# Designing a minibinder against a LytTR family regulator

The starting design is a 64-residue minibinder that lays its third strand alongside a strand of its target, a LytTR family transcriptional regulator from Runella.

Target sequence: MNTQPLLTSFPASSGTHSNNSIIIPNGTRQIVIPMSQLVCMEGSGNYAYIYTSDGRRYLVSKTLKSYADILDKTVFLRVHKSWIINLAFLQDYCEDDRSLRLQGGREIAISRRRIREVCPVLRRVA

Starting binder sequence: QLRVEIRIEREGGEYNVYISIYDENGREIMLAVLDYSDEISEEELAEKVLRIARDVLERAEAAQ

Structure prediction before any mutation:
């Protein structure tokens, strides 16, 4: 309600994310994934797949939308209802095919609905 | 050959499920971390876990 949102402690108390990392609990241990190593994320129902630059994959009980809401939009771009990419890993794209390719070879479709907002961004970083 | 490991812990009102897939060199190439309320039946938990394990294994095999 005020001129600033309700200021809470940063999400560090939740233990799920920091400004620079995603934290995935694994029993008594934590897996810390630097944002710079996140290549892309794929939504699957109530779950999200996380793909990292070292070739590992993670599946978590969080929606793609929940990540879209917290990831830095100057770095990450939602290109499809099921895909968020890290722009630093963009290899090339084809506007006519509505597709892009990430370093490592993954090809991802760009939603027809999102093409107008996505392709200008891809053009600037390519 | 891929090796699948499923760990289920019950704590704090939840089932915490970890599904790991290891490649032939013992490297963990996939980790699923799933949390469910412990109010679901064990039968429902088993169904959810097996469905996810199958899905992640299939994806890991396709990537090989």
């Amino acid at each position: 309600m005020n001129t600033q949102p309700l200021l809470t402690s940063f999400p560090a108390s939740s233990g799920t994310h920091s400004n620079n990392s995603i934290i995935i609990p694994n029993g008594t241990r934590q897996i810390v994934i630097p944002m710079s190593q996140l290549v892309c994320m794929e939504g699957s129902g109530n779950y999200a797949y996380i793909y990292t630059s070292d070739g590992r994959r993670y599946l978590v009980s969080k929606t793609l939308k929940s990540y879209a809401d917290i990831l830095d939009k100057t770095v990450f771009l939602r290109v499809h209802k099921s895909w968020i990419i890290n722009l630093a890993f963009l290899q090339d794209y084809c506007e006519d095919d509505r597709s892009l390719r990430l370093q490592g070879g993954r090809e991802i479709a760009i939603s027809r609905r999102r093409i107008r907002e996505v392709c200008p961004v891809l053009r600037r970083v390519a | 050959q891929l090796r699948v490991e499923i760990r289920i812990e019950r704590e704090g009102g939840e089932y915490n499920v970890y599904i790991s897939i290891y490649d032939e060199n013992g490297r963990e190439i996939m980790l699923a971390v799933l949390d469910y309320s412990d109010e679901i039946s064990e039968e429902e938990l088993a169904e959810k876990v097996l469905r996810i394990a199958r899905d992640v294994l299939e994806r890991a095999e396709a990537a090989q």

Backbone hydrogen bonds join binder Ile29, Leu31 and Val33 to target Arg57 and Leu59. On one side of this pairing, binder Arg7, Tyr18, Leu31 and Val33 meet the target segment from Ile24 to Gly27. On the other, the third strand and the helix cover target Tyr47, Tyr49 and Leu59.

All structures and binding changes here come from computer prediction, not measurement. Each round mutates the baseline, the best binder so far.

## Round 1: Positions 30 and 32

There is reason to expect that lysine in place of Met30 and methionine in place of Ala32 make binding much weaker. In the baseline, Met30 rests against target Tyr49, Arg57 and Tyr58, and Ala32 against target Leu59. The variant cannot be placed reliably. Added charge or bulk may disrupt this snug patch.

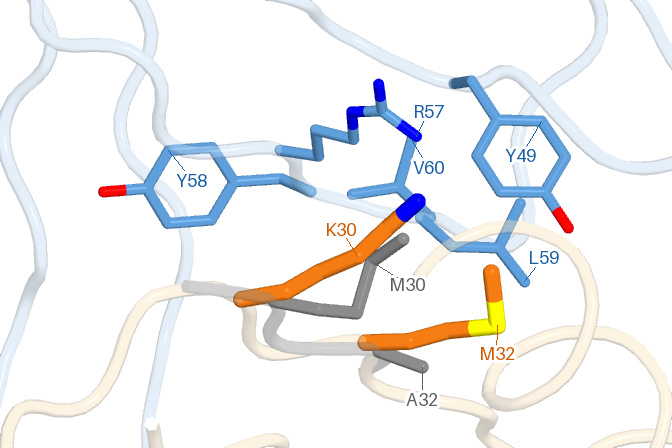
Lys30 and Met32, overlaid on the baseline pose near target Tyr49 and Leu59, with old side chains gray, new ones orange and target residues blue. Each close-up shows one of several predicted models, with close polar atoms joined by dashes; a bond that most other predictions lack is treated as absent in the text.

## Round 2: Positions 9, 31, 33 and 56

With arginine in place of Glu9, phenylalanine in place of Leu31, proline in place of Val33 and alanine in place of Val56, the binder's hold is predicted to loosen greatly. Phe31 adds contacts with target Ile24 and Ile31, but Pro33, lacking an amide hydrogen, loses the backbone bond to target Leu59. Ala56 only grazes target Tyr49, and hydrogen bonds to target Tyr47 and Tyr51 disappear elsewhere. Broken strand pairing probably contributes.

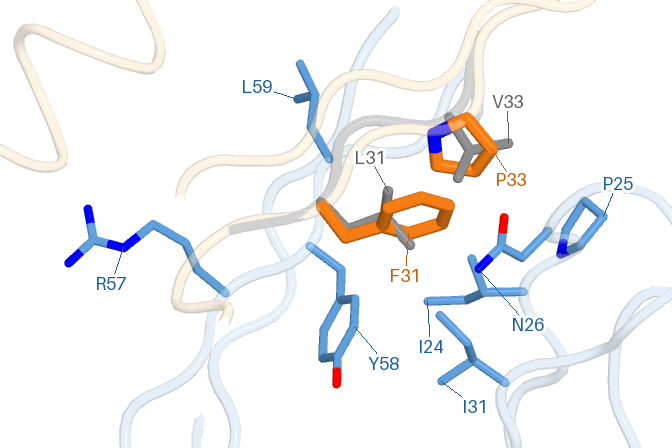
Phe31 and Pro33 with target Ile24, Pro25, Ile31 and Leu59.

## Round 3: Positions 31, 51, 55 and 56

Once it has phenylalanine in place of Leu31, tryptophan in place of Arg51, asparagine in place of Asp55 and alanine in place of Val56, the binder is expected to grip more loosely than the baseline. Phe31 again broadens its contacts, and Asn55 hydrogen-bonds to target Tyr49. However, Trp51 finds no lasting partner and Ala56 gives up most of the packing against that tyrosine, which may outweigh the gains.

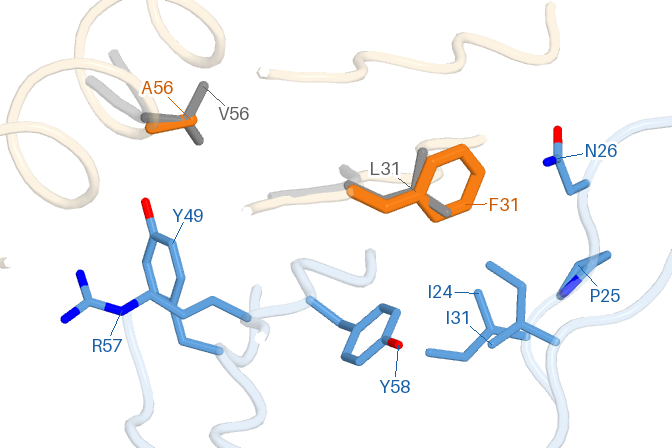
Phe31 and Ala56 with target Ile24, Ile31, Tyr49 and Tyr58.

## Round 4: Positions 7, 27, 30 and 31

Much weaker binding is expected from threonine in place of Arg7, lysine in place of Arg27, proline in place of Met30 and arginine in place of Leu31. No dependable complex emerges. Arg7 had hydrogen-bonded to target Asn26, and Arg27 to the backbone of target Asp54. Proline may distort the pairing strand, while Arg31 brings charge to where leucine lay against target Tyr58.

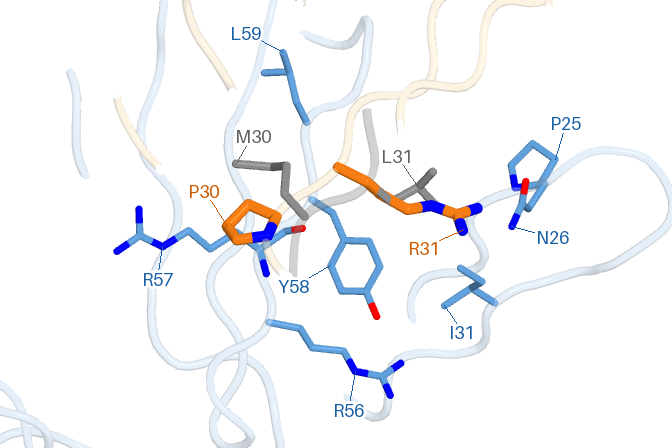
Pro30 and Arg31, overlaid on the baseline pose near target Asn26, Arg57 and Tyr58.

## Round 5: Positions 29 and 32

With phenylalanine in place of both Ile29 and Ala32, the modelled hold loosens sharply. The binder's position becomes uncertain. Ile29 had bonded to target Arg57 through its backbone, something a ring cannot obviously improve. Ala32 had fitted against target Leu59, where a large side chain might push the strands apart.

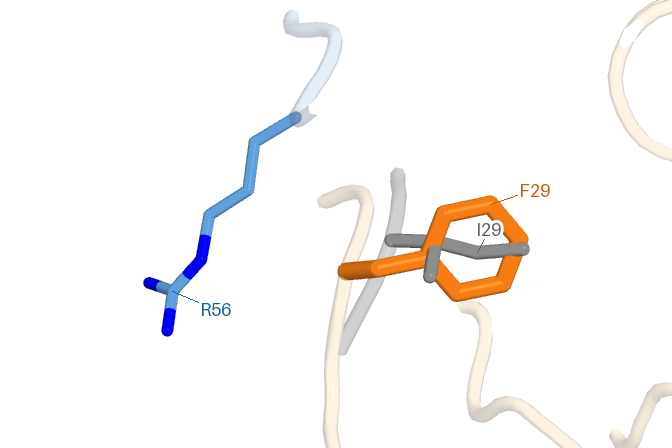
Phe29, overlaid on the baseline pose near target Arg56.

## Round 6: Positions 33, 34, 36 and 63

Given isoleucine in place of Val33, tyrosine in place of Leu34, phenylalanine in place of Tyr36 and glutamate in place of Ala63, the binder is predicted to grip far more loosely. Ile33 keeps valine's contacts, Tyr34 adds target Leu59, and Glu63 forms a salt bridge with target Arg57. But Phe36 lacks the hydroxyl that bonded to target Tyr47, and binder Ile52 and Val56 lose their packing against target Tyr47 and Tyr49. The losses around these tyrosines seem to dominate.

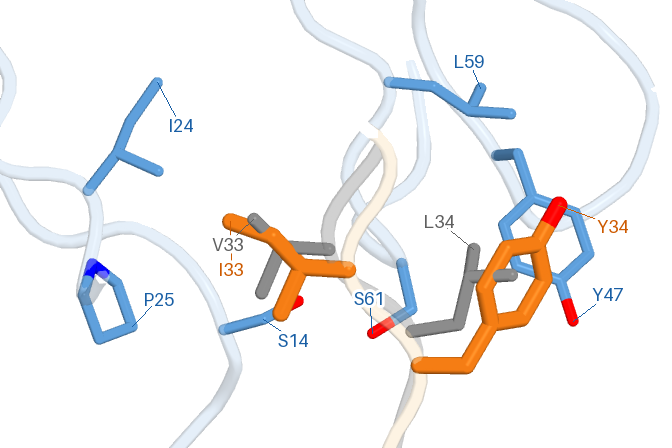
Ile33 and Tyr34 with target Ile24, Tyr47 and Leu59.

## Round 7: Positions 7, 28, 34 and 56

Expect much weaker binding with histidine in place of Arg7, aspartate in place of Glu28, threonine in place of Leu34 and lysine in place of Val56. The variant has no trustworthy placement. The old contacts suggest that it disturbs both the hydrogen bond from Arg7 to target Asn26 and the nonpolar cover that Leu34 and Val56 gave target Tyr47 and Tyr49.

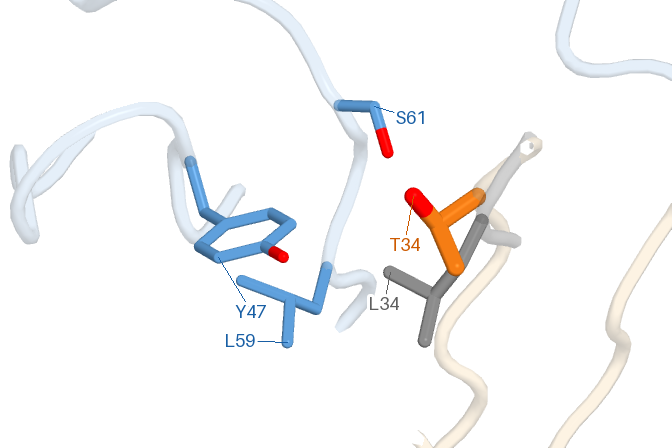
Thr34, overlaid on the baseline pose near target Tyr47, Leu59 and Ser61.

## Round 8: Positions 9, 28, 29 and 56

With isoleucine in place of Glu9, tyrosine in place of both Glu28 and Val56, and alanine in place of Ile29, the computed hold slackens greatly. Both glutamates were marginal to the interface, whereas Val56 sat against target Tyr49, where another ring might be crowded. Without a clear docking position, the cause remains open.

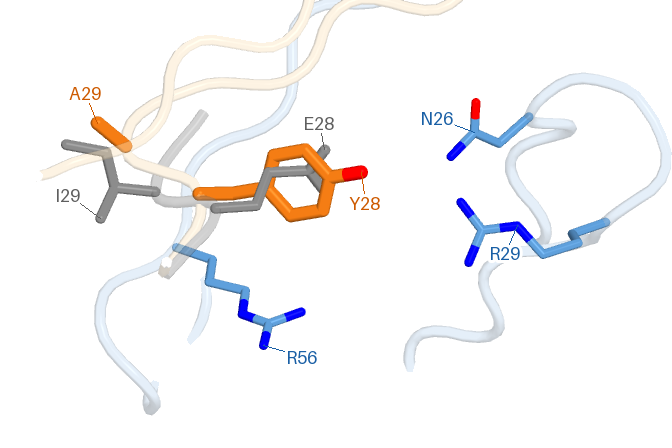
Tyr28 and Ala29, overlaid on the baseline pose near target Asn26, Arg29 and Arg56.

## Round 9: Positions 32 and 51

Once lysine is in place of Ala32 and leucine in place of Arg51, the predicted grip is far looser than the baseline's. The binder docks differently: Lys32 forms a salt bridge with target Glu107 instead of resting on target Leu59, and Leu51 makes no consistent contact. A long, charged side chain plausibly fits poorly in alanine's original space.

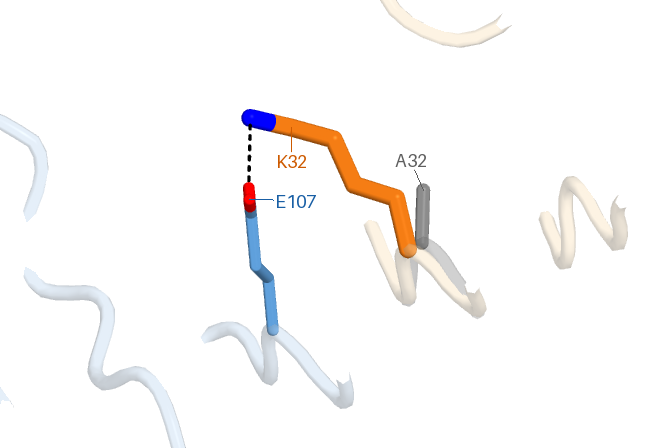
Lys32 with target Glu107, the old binder overlaid on the new pose.

## Round 10: Positions 29, 30, 33 and 59

There is reason to expect far weaker binding from alanine in place of both Ile29 and Arg59, arginine in place of Met30 and glutamate in place of Val33. No convincing arrangement is found. Ala59 cannot reproduce arginine's salt bridge to target Glu42 or its hydrogen bonds to target Tyr49 and Tyr51. Charges also replace nonpolar contacts with target Tyr58 and Ile24, so several causes are plausible.

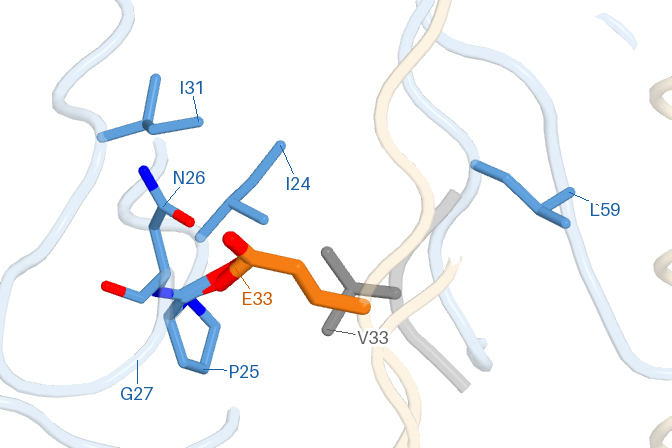
Glu33 with target Ile24, Pro25 and Leu59.

## Round 11: Positions 29 and 60

With proline in place of Ile29 and valine in place of Ala60, the hold is predicted to tighten, and both mutations enter the baseline. Pro29 keeps the backbone bond to target Arg57, and position 60 still has no regular target contact. Binder Arg27 loses its bond to target Asp54 but also its closeness to the like-charged target Arg56. The contacts do not clearly explain the gain, though a stiffer loop or reduced repulsion could contribute.

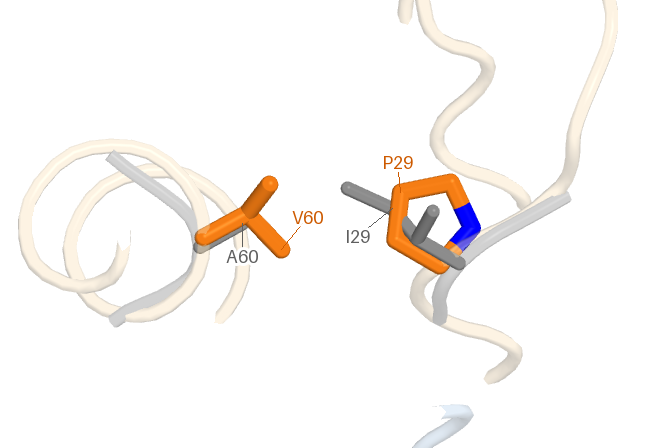
Pro29 and Val60, with no target residue close enough to draw.

## Round 12: Positions 9 and 56

Once arginine is in place of Glu9 and glutamine in place of Val56, the binder is expected to grip more loosely than the new baseline. Arg9 only brushes target Gly27 and Thr28, while Gln56 hydrogen-bonds to target Tyr49 and Arg57. Other shifts may offset those bonds: binder Met30 and Ile52 come away from target Tyr49 and Tyr47, and binder Arg59 approaches the positive charge of target Arg57.

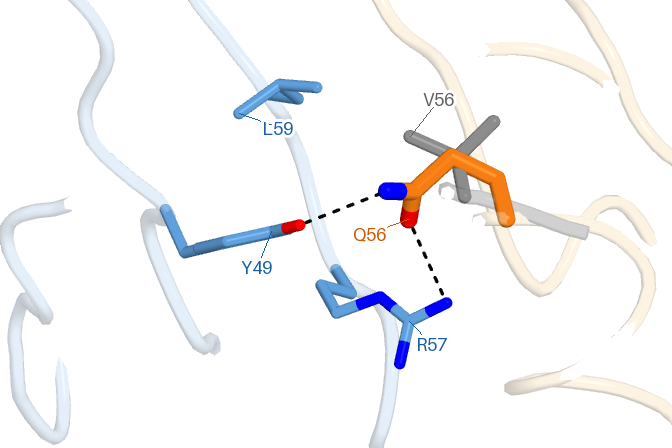
Gln56 with target Tyr49, Arg57 and Leu59.

## Round 13: Positions 9, 28, 30 and 31

Binding is expected to be much weaker with aspartate in place of Glu9, histidine in place of Glu28, glutamine in place of Met30 and methionine in place of Leu31. The complex is too uncertain to read. Polar glutamine may poorly replace Met30 against target Tyr49 and Arg57, and flexible methionine may fit target Tyr58 less well than leucine.

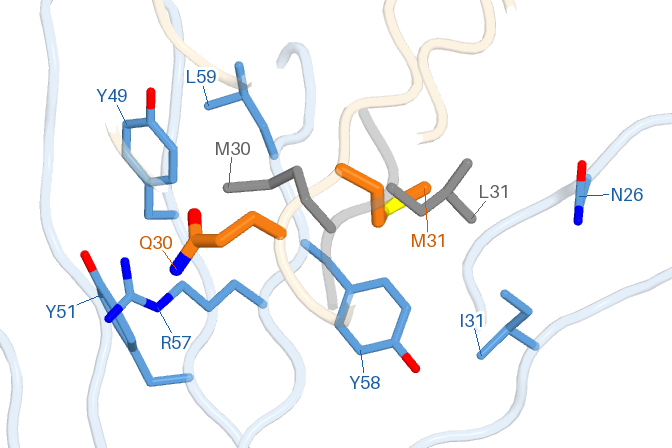
Gln30 and Met31, overlaid on the baseline pose near target Tyr49, Arg57 and Tyr58.

## Round 14: Positions 9, 31, 33 and 56

With arginine in place of Glu9, phenylalanine in place of Leu31, alanine in place of Val33 and glutamine in place of Val56, the modelled hold tightens. All four carry forward.

Where the baseline's leucine lay against target Tyr58, Phe31 also reaches target Ile24, Asn26 and Ile31, a largely nonpolar patch suited to a ring. Ala33 gives up contact with target Ile24 but keeps its backbone bonds to target Leu59 and Ser61. Gln56 again bonds to target Tyr49 and Arg57.

Only Phe31 and Ala33 distinguish this variant from round 12, so together they account for the reversal. Perhaps alanine leaves room for the ring while preserving the pairing that proline interrupted in round 2.

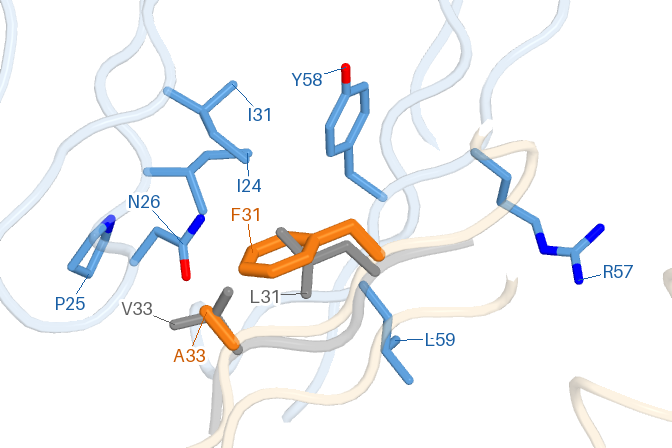
Phe31 and Ala33 with target Ile24, Asn26, Ile31 and Tyr58.

## Round 15: Positions 31 and 56

Once leucine is back in place of Phe31 and valine in place of Gln56, the predicted grip is far looser than the baseline's. The ring and glutamine's hydrogen-bonding group are gone, and no reliable placement remains. Both restored residues were tolerated earlier, but alongside Glu9 and Val33. Leucine and alanine together may be too small to cover target Ile24.

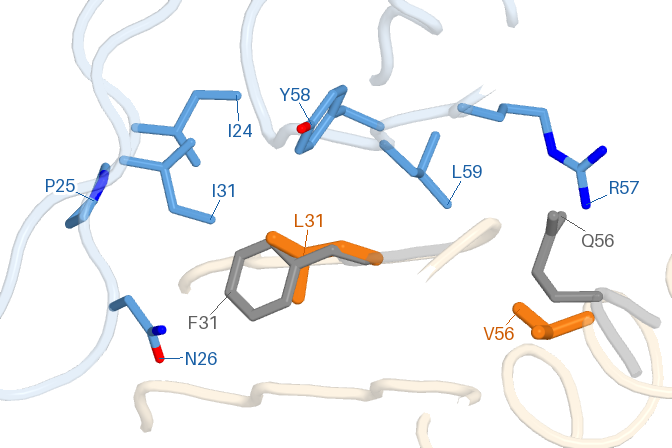
Leu31 and Val56, overlaid on the baseline pose with target Ile24, Arg57 and Tyr58.

## Round 16: Positions 31 and 32

There is reason to expect that glycine in place of Phe31 and leucine in place of Ala32 weaken binding greatly. The binder finds no well-defined seat. Glycine removes the side chain spanning target Ile24, Ile31 and Tyr58 and may destabilize the strand, while leucine may crowd target Leu59. The baseline stays.

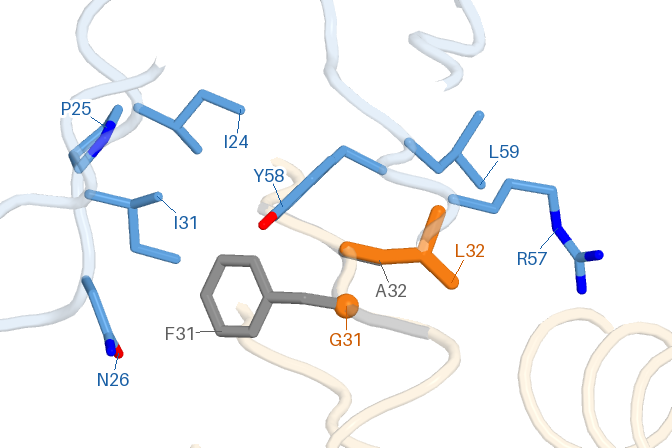
Gly31 and Leu32, overlaid on the baseline pose near target Ile24, Tyr58 and Leu59.

## The final design

The best design comes from round 14 and is predicted to bind far better than the start. It carries Arg9, Pro29, Phe31, Ala33, Gln56 and Val60.

Final binder sequence: QLRVEIRIRREGGEYNVYISIYDENGREPMFAALDYSDEISEEELAEKVLRIARDQLERVEAAQ

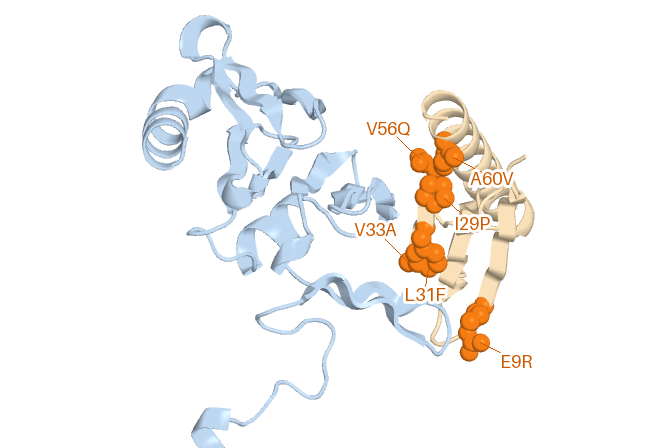
The final complex, with the target pale blue, the binder pale orange and side chains that differ from the start as orange spheres.

## What this target wants

The predictions favor a binder whose residues 29 to 33 pair, backbone to backbone, with target Arg57, Leu59 and Ser61. On one side, they favor aromatic Phe31 against target Ile24, Asn26, Ile31 and Tyr58, combined with small Ala33. Binder Arg7 and Tyr18 add hydrogen bonds to target Asn26 and Gly27.

On the other side, the favored binder has nonpolar Met30, small Ala32 and Leu34 around target Leu59, with the hydroxyl of Tyr36 reaching target Tyr47. From the helix, Arg59 bonds to target Tyr49 and Tyr51. Gln56 adds polar contacts, though it appears in an improved design only alongside Phe31 and Ala33.

The predictions disfavor bulk at binder position 32, polar or charged residues at 30, shrinking both 31 and 33, and proline within the pairing strand, although proline is accepted in the loop at 29. Because the mutations come in groups, these preferences are best read as combinations, in which a new hydrogen bond or salt bridge may not make up for lost packing.